Researcher: The target is a bZIP domain-containing protein from Fabales, possibly just one domain of it: MCSFSSEQSSPYDDLPLVHPPWPSKRQPQHLRFSLHKRRRAQLQEARRRKRMIILKTEIKMRNLKLYMENQSIIEENEKLRKQAVLLHKENEALLFQLQKKLSEQNNSKTNQIAVS

The starting design is a 70-residue minibinder: MSEEEIRELMRMLKKVEAQMAQVAEEMLEVQRALARGADIEETLRKLKALERLMRRKFAEFSRIVERARA

What is the site like?

Modeller: It is a helical stretch from target R62 to K109, mixing leucines and isoleucines with polar and charged residues. All structures and outcomes here are computed predictions, not measurements.

Researcher: Round 1 is R7L/M54K, one replacement in each binder helix. Should we expect an improvement?

Modeller: No, expect a decline. Neither the start nor this variant is placed reliably on the target, so contacts cannot explain it.

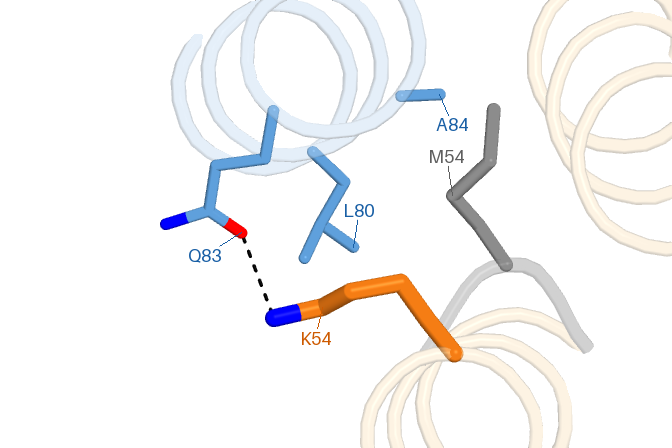
M54K near target L80, Q83 and A84, with the old side chain gray, the new one orange and target residues blue. Throughout, dashed lines are the polar contacts of just the one model drawn; the text goes by what most predictions agree on, which may be fewer bonds.

Researcher: Is E3W/L13Y/R55K/F58Y, again spanning both helices, predicted to be neutral?

Modeller: No, detrimental. Three side chains grow, but without a dependable pose I cannot tell whether bulk is responsible.

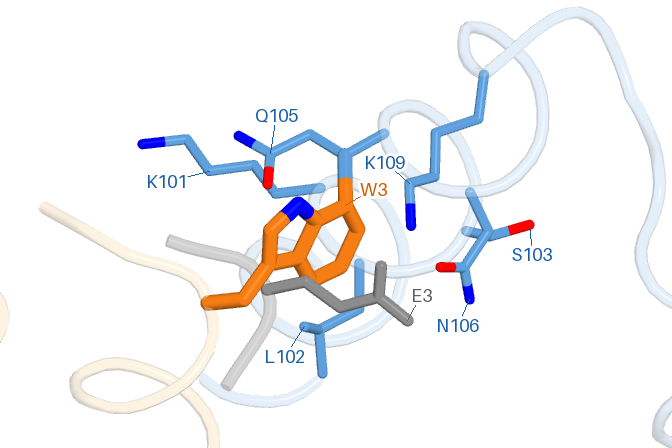
E3W near target L102, Q105 and K109.

Researcher: Which way does predicted binding move with L13F/A24D in helix 1?

Modeller: Downward. This adds an aromatic ring and a negative charge, but their surroundings remain uncertain.

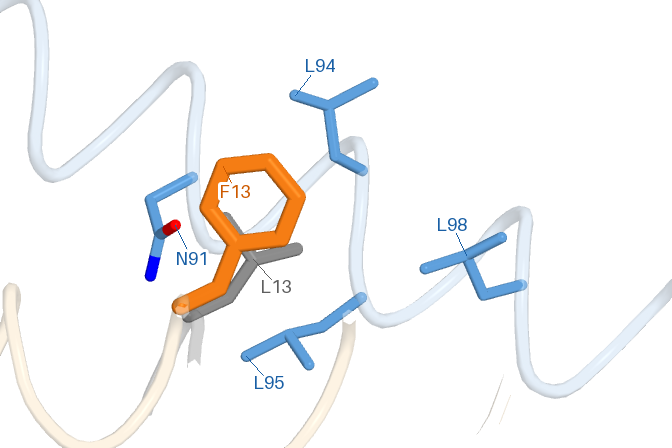
L13F near target N91, L94 and L95.

Researcher: Briefly: I6Y/R7E/L34I/F58M and modelled binding?

Modeller: It impairs it, with no trustworthy contacts to show why.

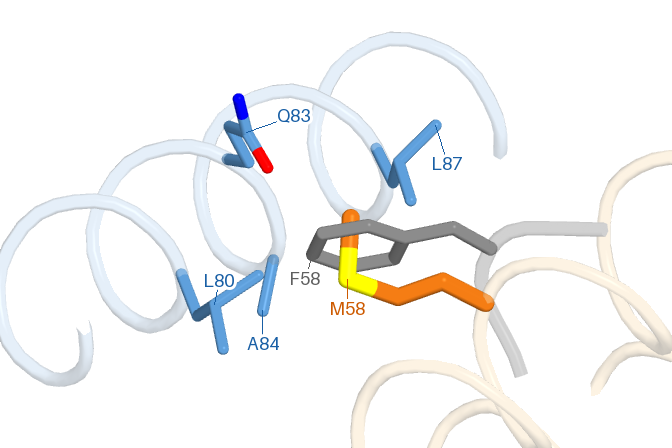
F58M near target L80, Q83, A84 and L87.

Researcher: Against the start, is L9W/M54V predicted to bind more tightly or more loosely?

Modeller: More loosely, so the start remains the best design so far. Valine suits helices less than methionine, which might contribute, but the placement is unresolved.

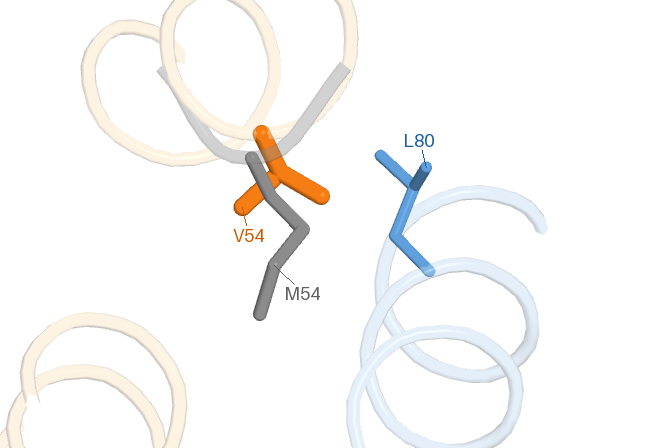
M54V near target L80, with the old binder overlaid on the new pose.

Researcher: True or false: E17K/L34D in helix 1 strengthens predicted binding.

Modeller: True, by a large margin, and both replacements carry forward. The binder now has a defined pose, with K17 against target H88 and N91, and D34 hydrogen-bonding to target N70. These contacts may help align the helices, but they do not establish that either side chain is required.

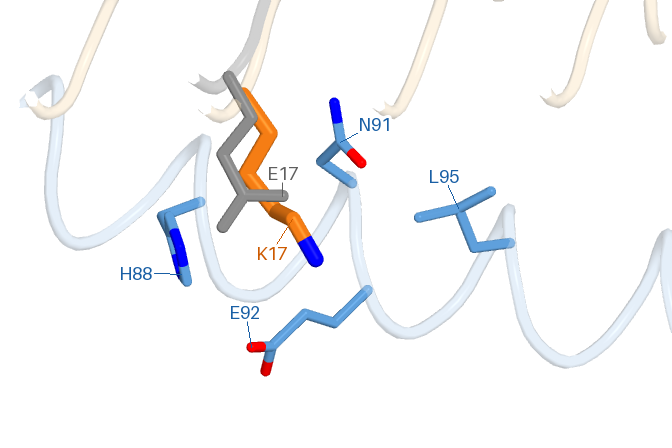
E17K near target H88, N91 and E92.

Researcher: Binder E3 touches target L102 and forms a salt bridge with K109, while binder M10 lies against target L95, L98 and Q99. Should we expect E3S/M10S to help?

Modeller: No, expect a steep decline. The pose becomes uncertain. Serine is probably too short to replace either the charge pairing or the nonpolar packing.

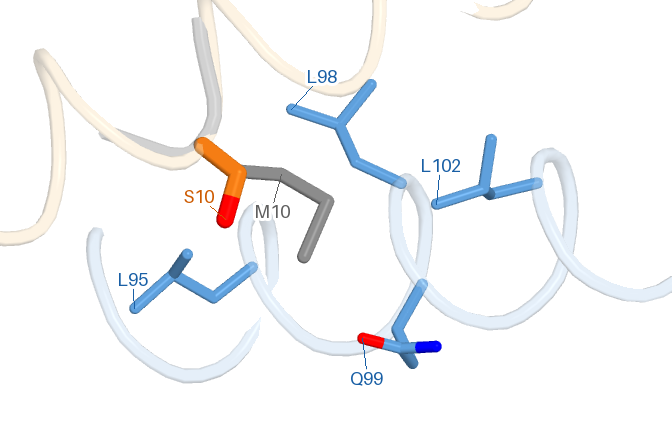
M10S overlaid on the earlier pose, near target L95, L98 and Q99.

Researcher: Is L13M/M20W/E41I/R55K a neutral change?

Modeller: Binder L13 meets target N91, L94 and L95, and binder M20 meets target L87. Binder E41 and R55 form salt bridges with target R62 and E76, respectively. The change is predicted to be highly detrimental, leaving no reliable placement. Losing E41's charge or crowding position 20 could contribute.

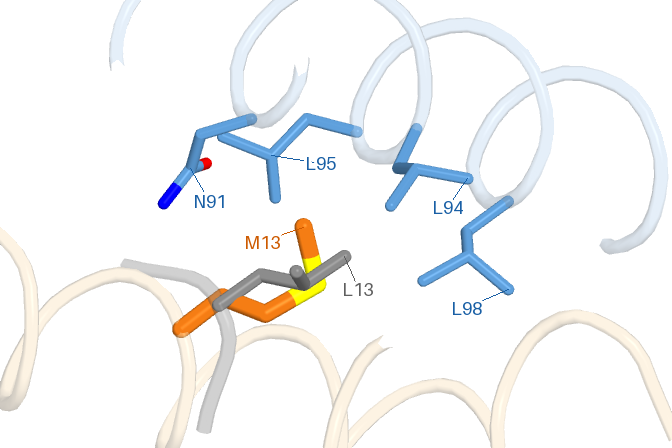
L13M near target N91, L94 and L95.

Researcher: Binder K17 rests on target H88 and N91, and binder F61 on target L87, E90 and N91. Which way does predicted binding move with K17W/F61N?

Modeller: It stays about flat, so neither is kept. W17 touches and hydrogen-bonds to target H88, and N61 hydrogen-bonds to target N91. Binder V65 gains packing against target L94, while binder L13 loses its backbone hydrogen bond to N91 and its contact with L95. Gains and losses may cancel.

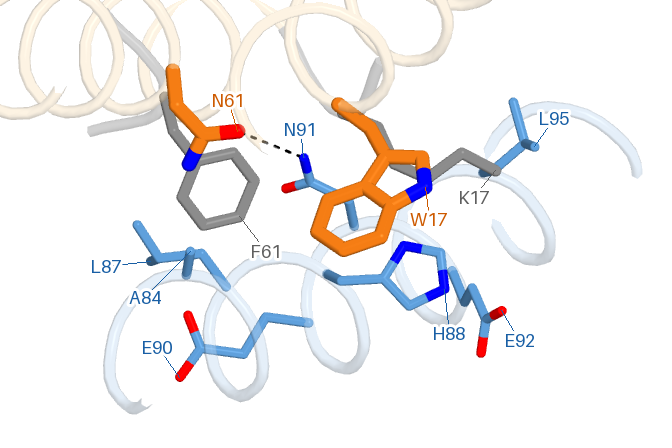
K17W/F61N near target L87, H88, E90 and N91.

Researcher: Briefly: A24L/R55V/F61A/A68S and modelled binding?

Modeller: Binder A24 touches target R81, and binder A68 target L94. R55 meets target E76 and L80, and F61 covers the patch around target L87. The set greatly impairs predicted binding, and the pose is unresolved. Removing a salt bridge and an aromatic ring together may cost too much.

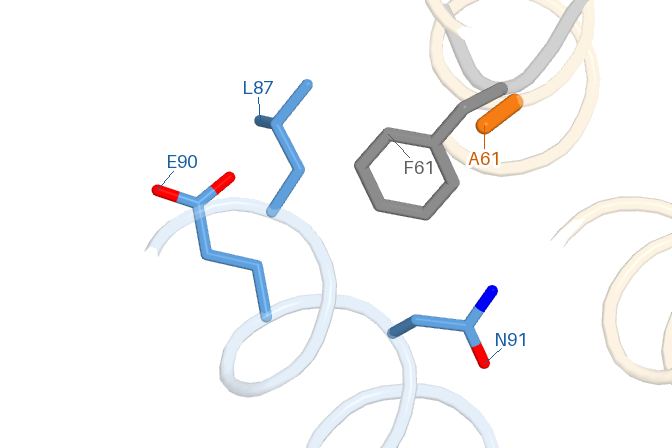
F61A overlaid on the earlier pose, near target L87, E90 and N91.

Researcher: Binder I6 nestles among target L98, K101 and L102. Binder Q31 touches target I74 and hydrogen-bonds to R81. Is I6W/Q31E predicted to be tighter or looser than the best design so far?

Modeller: Much looser, with no dependable pose. Tryptophan may be too large for isoleucine's place, though this round does not separate the replacements.

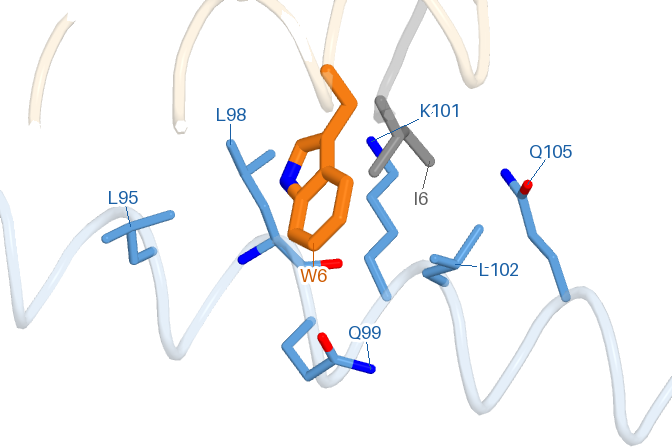
I6W overlaid on the earlier pose, near target L98, K101 and L102.

Researcher: Binder L9 only grazes target L98, while binder M27 lies against target N77, L80 and R81. True or false: L9N/M27N strengthens predicted binding.

Modeller: False; it is predicted to be far weaker. The binder sits differently, with N9 against target I73, and N27 touching target L87 and hydrogen-bonding to N91. Making nonpolar positions polar may undermine the previous alignment.

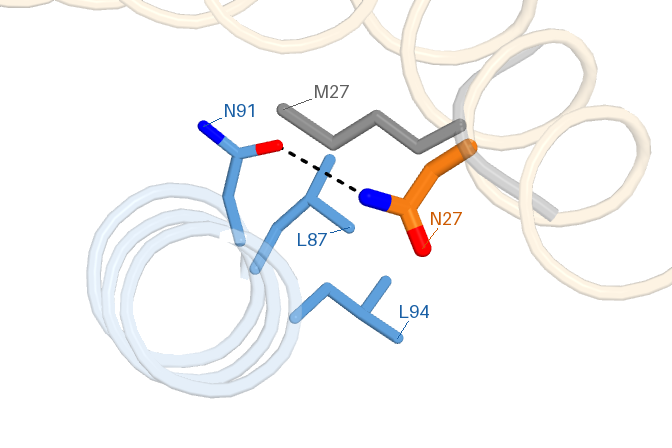
M27N near target L87, N91 and L94, with the old binder overlaid on the new pose.

Researcher: Binder M20 touches target L87, and binder F58 covers target L80, Q83, A84 and L87. Should we expect M20Y/F58Y to improve things?

Modeller: No, expect a large decline, with uncertain placement. This mostly nonpolar patch may not accommodate the extra bulk or the tyrosine hydroxyls, which need partners when buried.

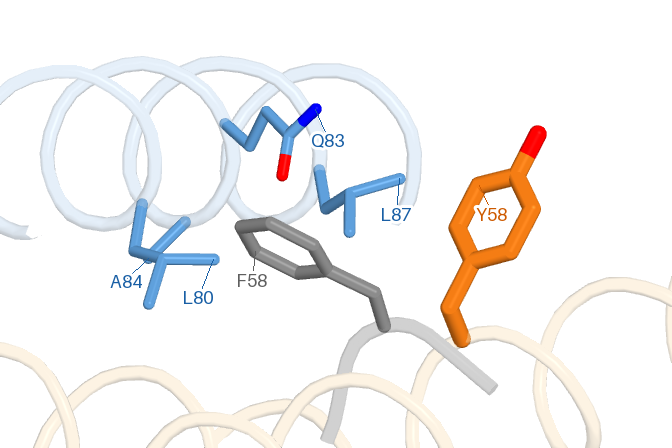
F58Y near target L80, Q83, A84 and L87.

Researcher: Is M20R/D34Q/R55Q/A68R neutral?

Modeller: Binder M20 and A68 touch target L87 and L94, while D34 bonds to target N70 and R55 pairs with target E76. The prediction is strongly detrimental, without a credible pose. Putting arginines against leucines and removing the salt bridge are plausible causes.

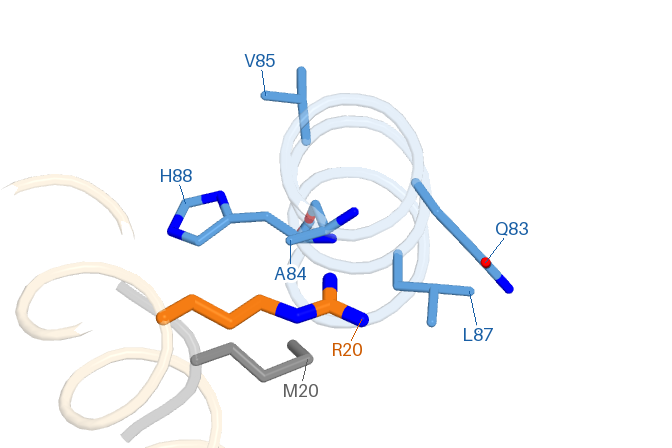
M20R overlaid on the earlier pose, near target A84, L87 and H88.

Researcher: Binder M10, L13 and K17 line the target from H88 to Q99, and binder E41 meets target R62 and L66. Where does predicted binding go with M10W/L13G/K17N/E41R?

Modeller: Sharply downward, and the new contacts are uncertain. Glycine may cost packing and helix stability, while R41 could repel target R62.

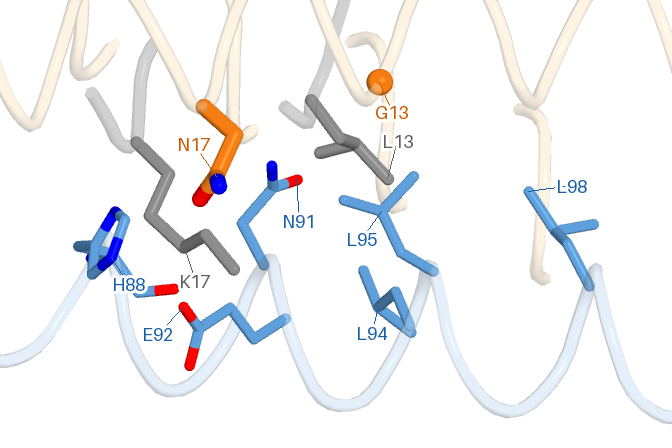
L13G/K17N near target H88, N91, L94 and L95.

Researcher: Binder K17 still lies against target H88 and N91, and binder V65 just brushes target L94. Briefly: K17E/V65A and modelled binding?

Modeller: It improves it, and both carry forward. The restored E17 touches and hydrogen-bonds to target H88, while A65 still only skims L94. Binder F61 and R69 gain packing on target L94 as binder A68 loses it, and R69 forms a salt bridge with target E90. The smaller alanine may let helix 2 settle differently, but neither replacement is tested alone.

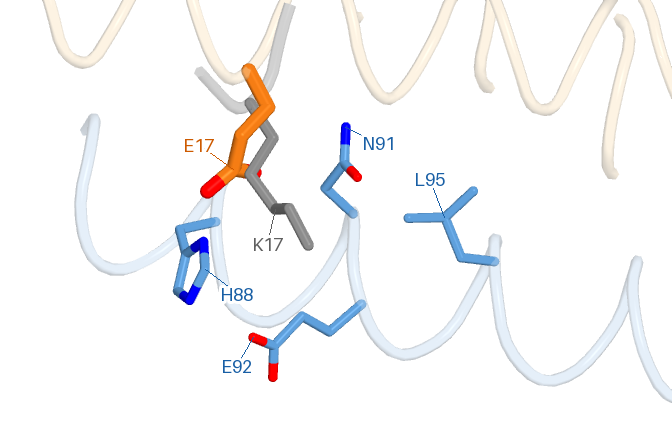
K17E near target H88, N91 and E92.

Researcher: Is K14L/Q31E/D34L/I40P predicted to be tighter or looser than the best design so far?

Modeller: Beforehand, K14 touches target L95, Q31 meets target I74 and R81, D34 hydrogen-bonds to target N70, and I40 touches target L66 and N70. The variant is predicted to be tighter, and all four are kept.

L14 lies against target L95, a nonpolar match. E31 keeps the I74 contact and forms a salt bridge with target R81. L34 rests on target N70, which now hydrogen-bonds to the backbone of binder P40. Nearby, binder L47 gains contact with target I74, while binder M27 loses target L80. Better matched packing and charge may explain the gain. Since Q31E is tolerated here, I6W looks the likelier cause of that pair's earlier decline.

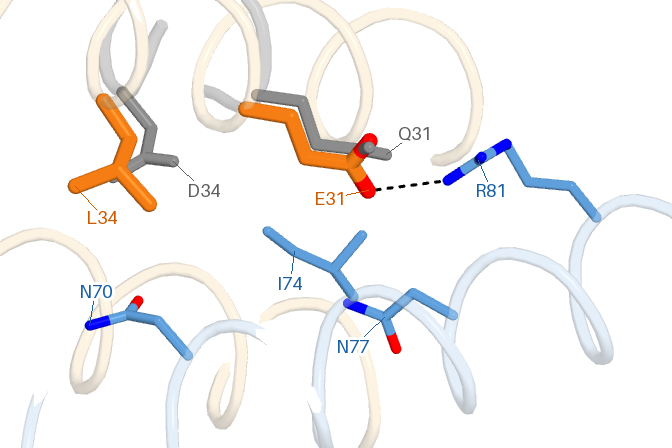
Q31E/D34L near target N70, I74, N77 and R81.

Researcher: Which design is best overall?

Modeller: That one, predicted to be far better than the start. It differs by K14L/Q31E/I40P/V65A, with positions 17 and 34 back at their starting residues: MSEEEIRELMRMLLKVEAQMAQVAEEMLEVERALARGADPEETLRKLKALERLMRRKFAEFSRIAERARA

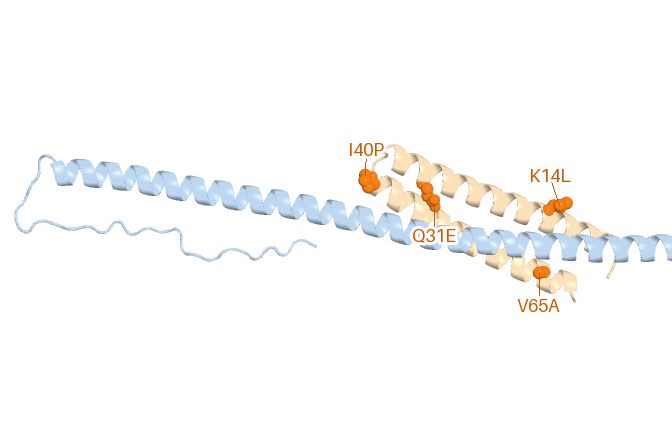
The final complex, with the target pale blue, the binder pale orange and side chains differing from the start as orange spheres.

Researcher: What does this target want from a binder?

Modeller: The predictions favor a long nonpolar face across both helices. Binder I6, M10, L13 and L14 cover the target leucines from L94 to L102, while binder M20, M27, M54 and F58 cover the stretch from N77 to L87. Complementary charges border that face: binder E3, E31, R55 and R69 pair with target K109, R81, E76 and E90, respectively.

Binder positions 17 and 34 accept quite different side chains in suitable combinations, and position 61 tolerates asparagine alongside W17. The predictions disfavor combinations that put bulkier residues at 6, 10 or 20, put small or polar ones at 10, 13 or 27, add a hydroxyl at 58, or remove the salt bridges. Every round changes several residues, so each single-position preference remains an inference.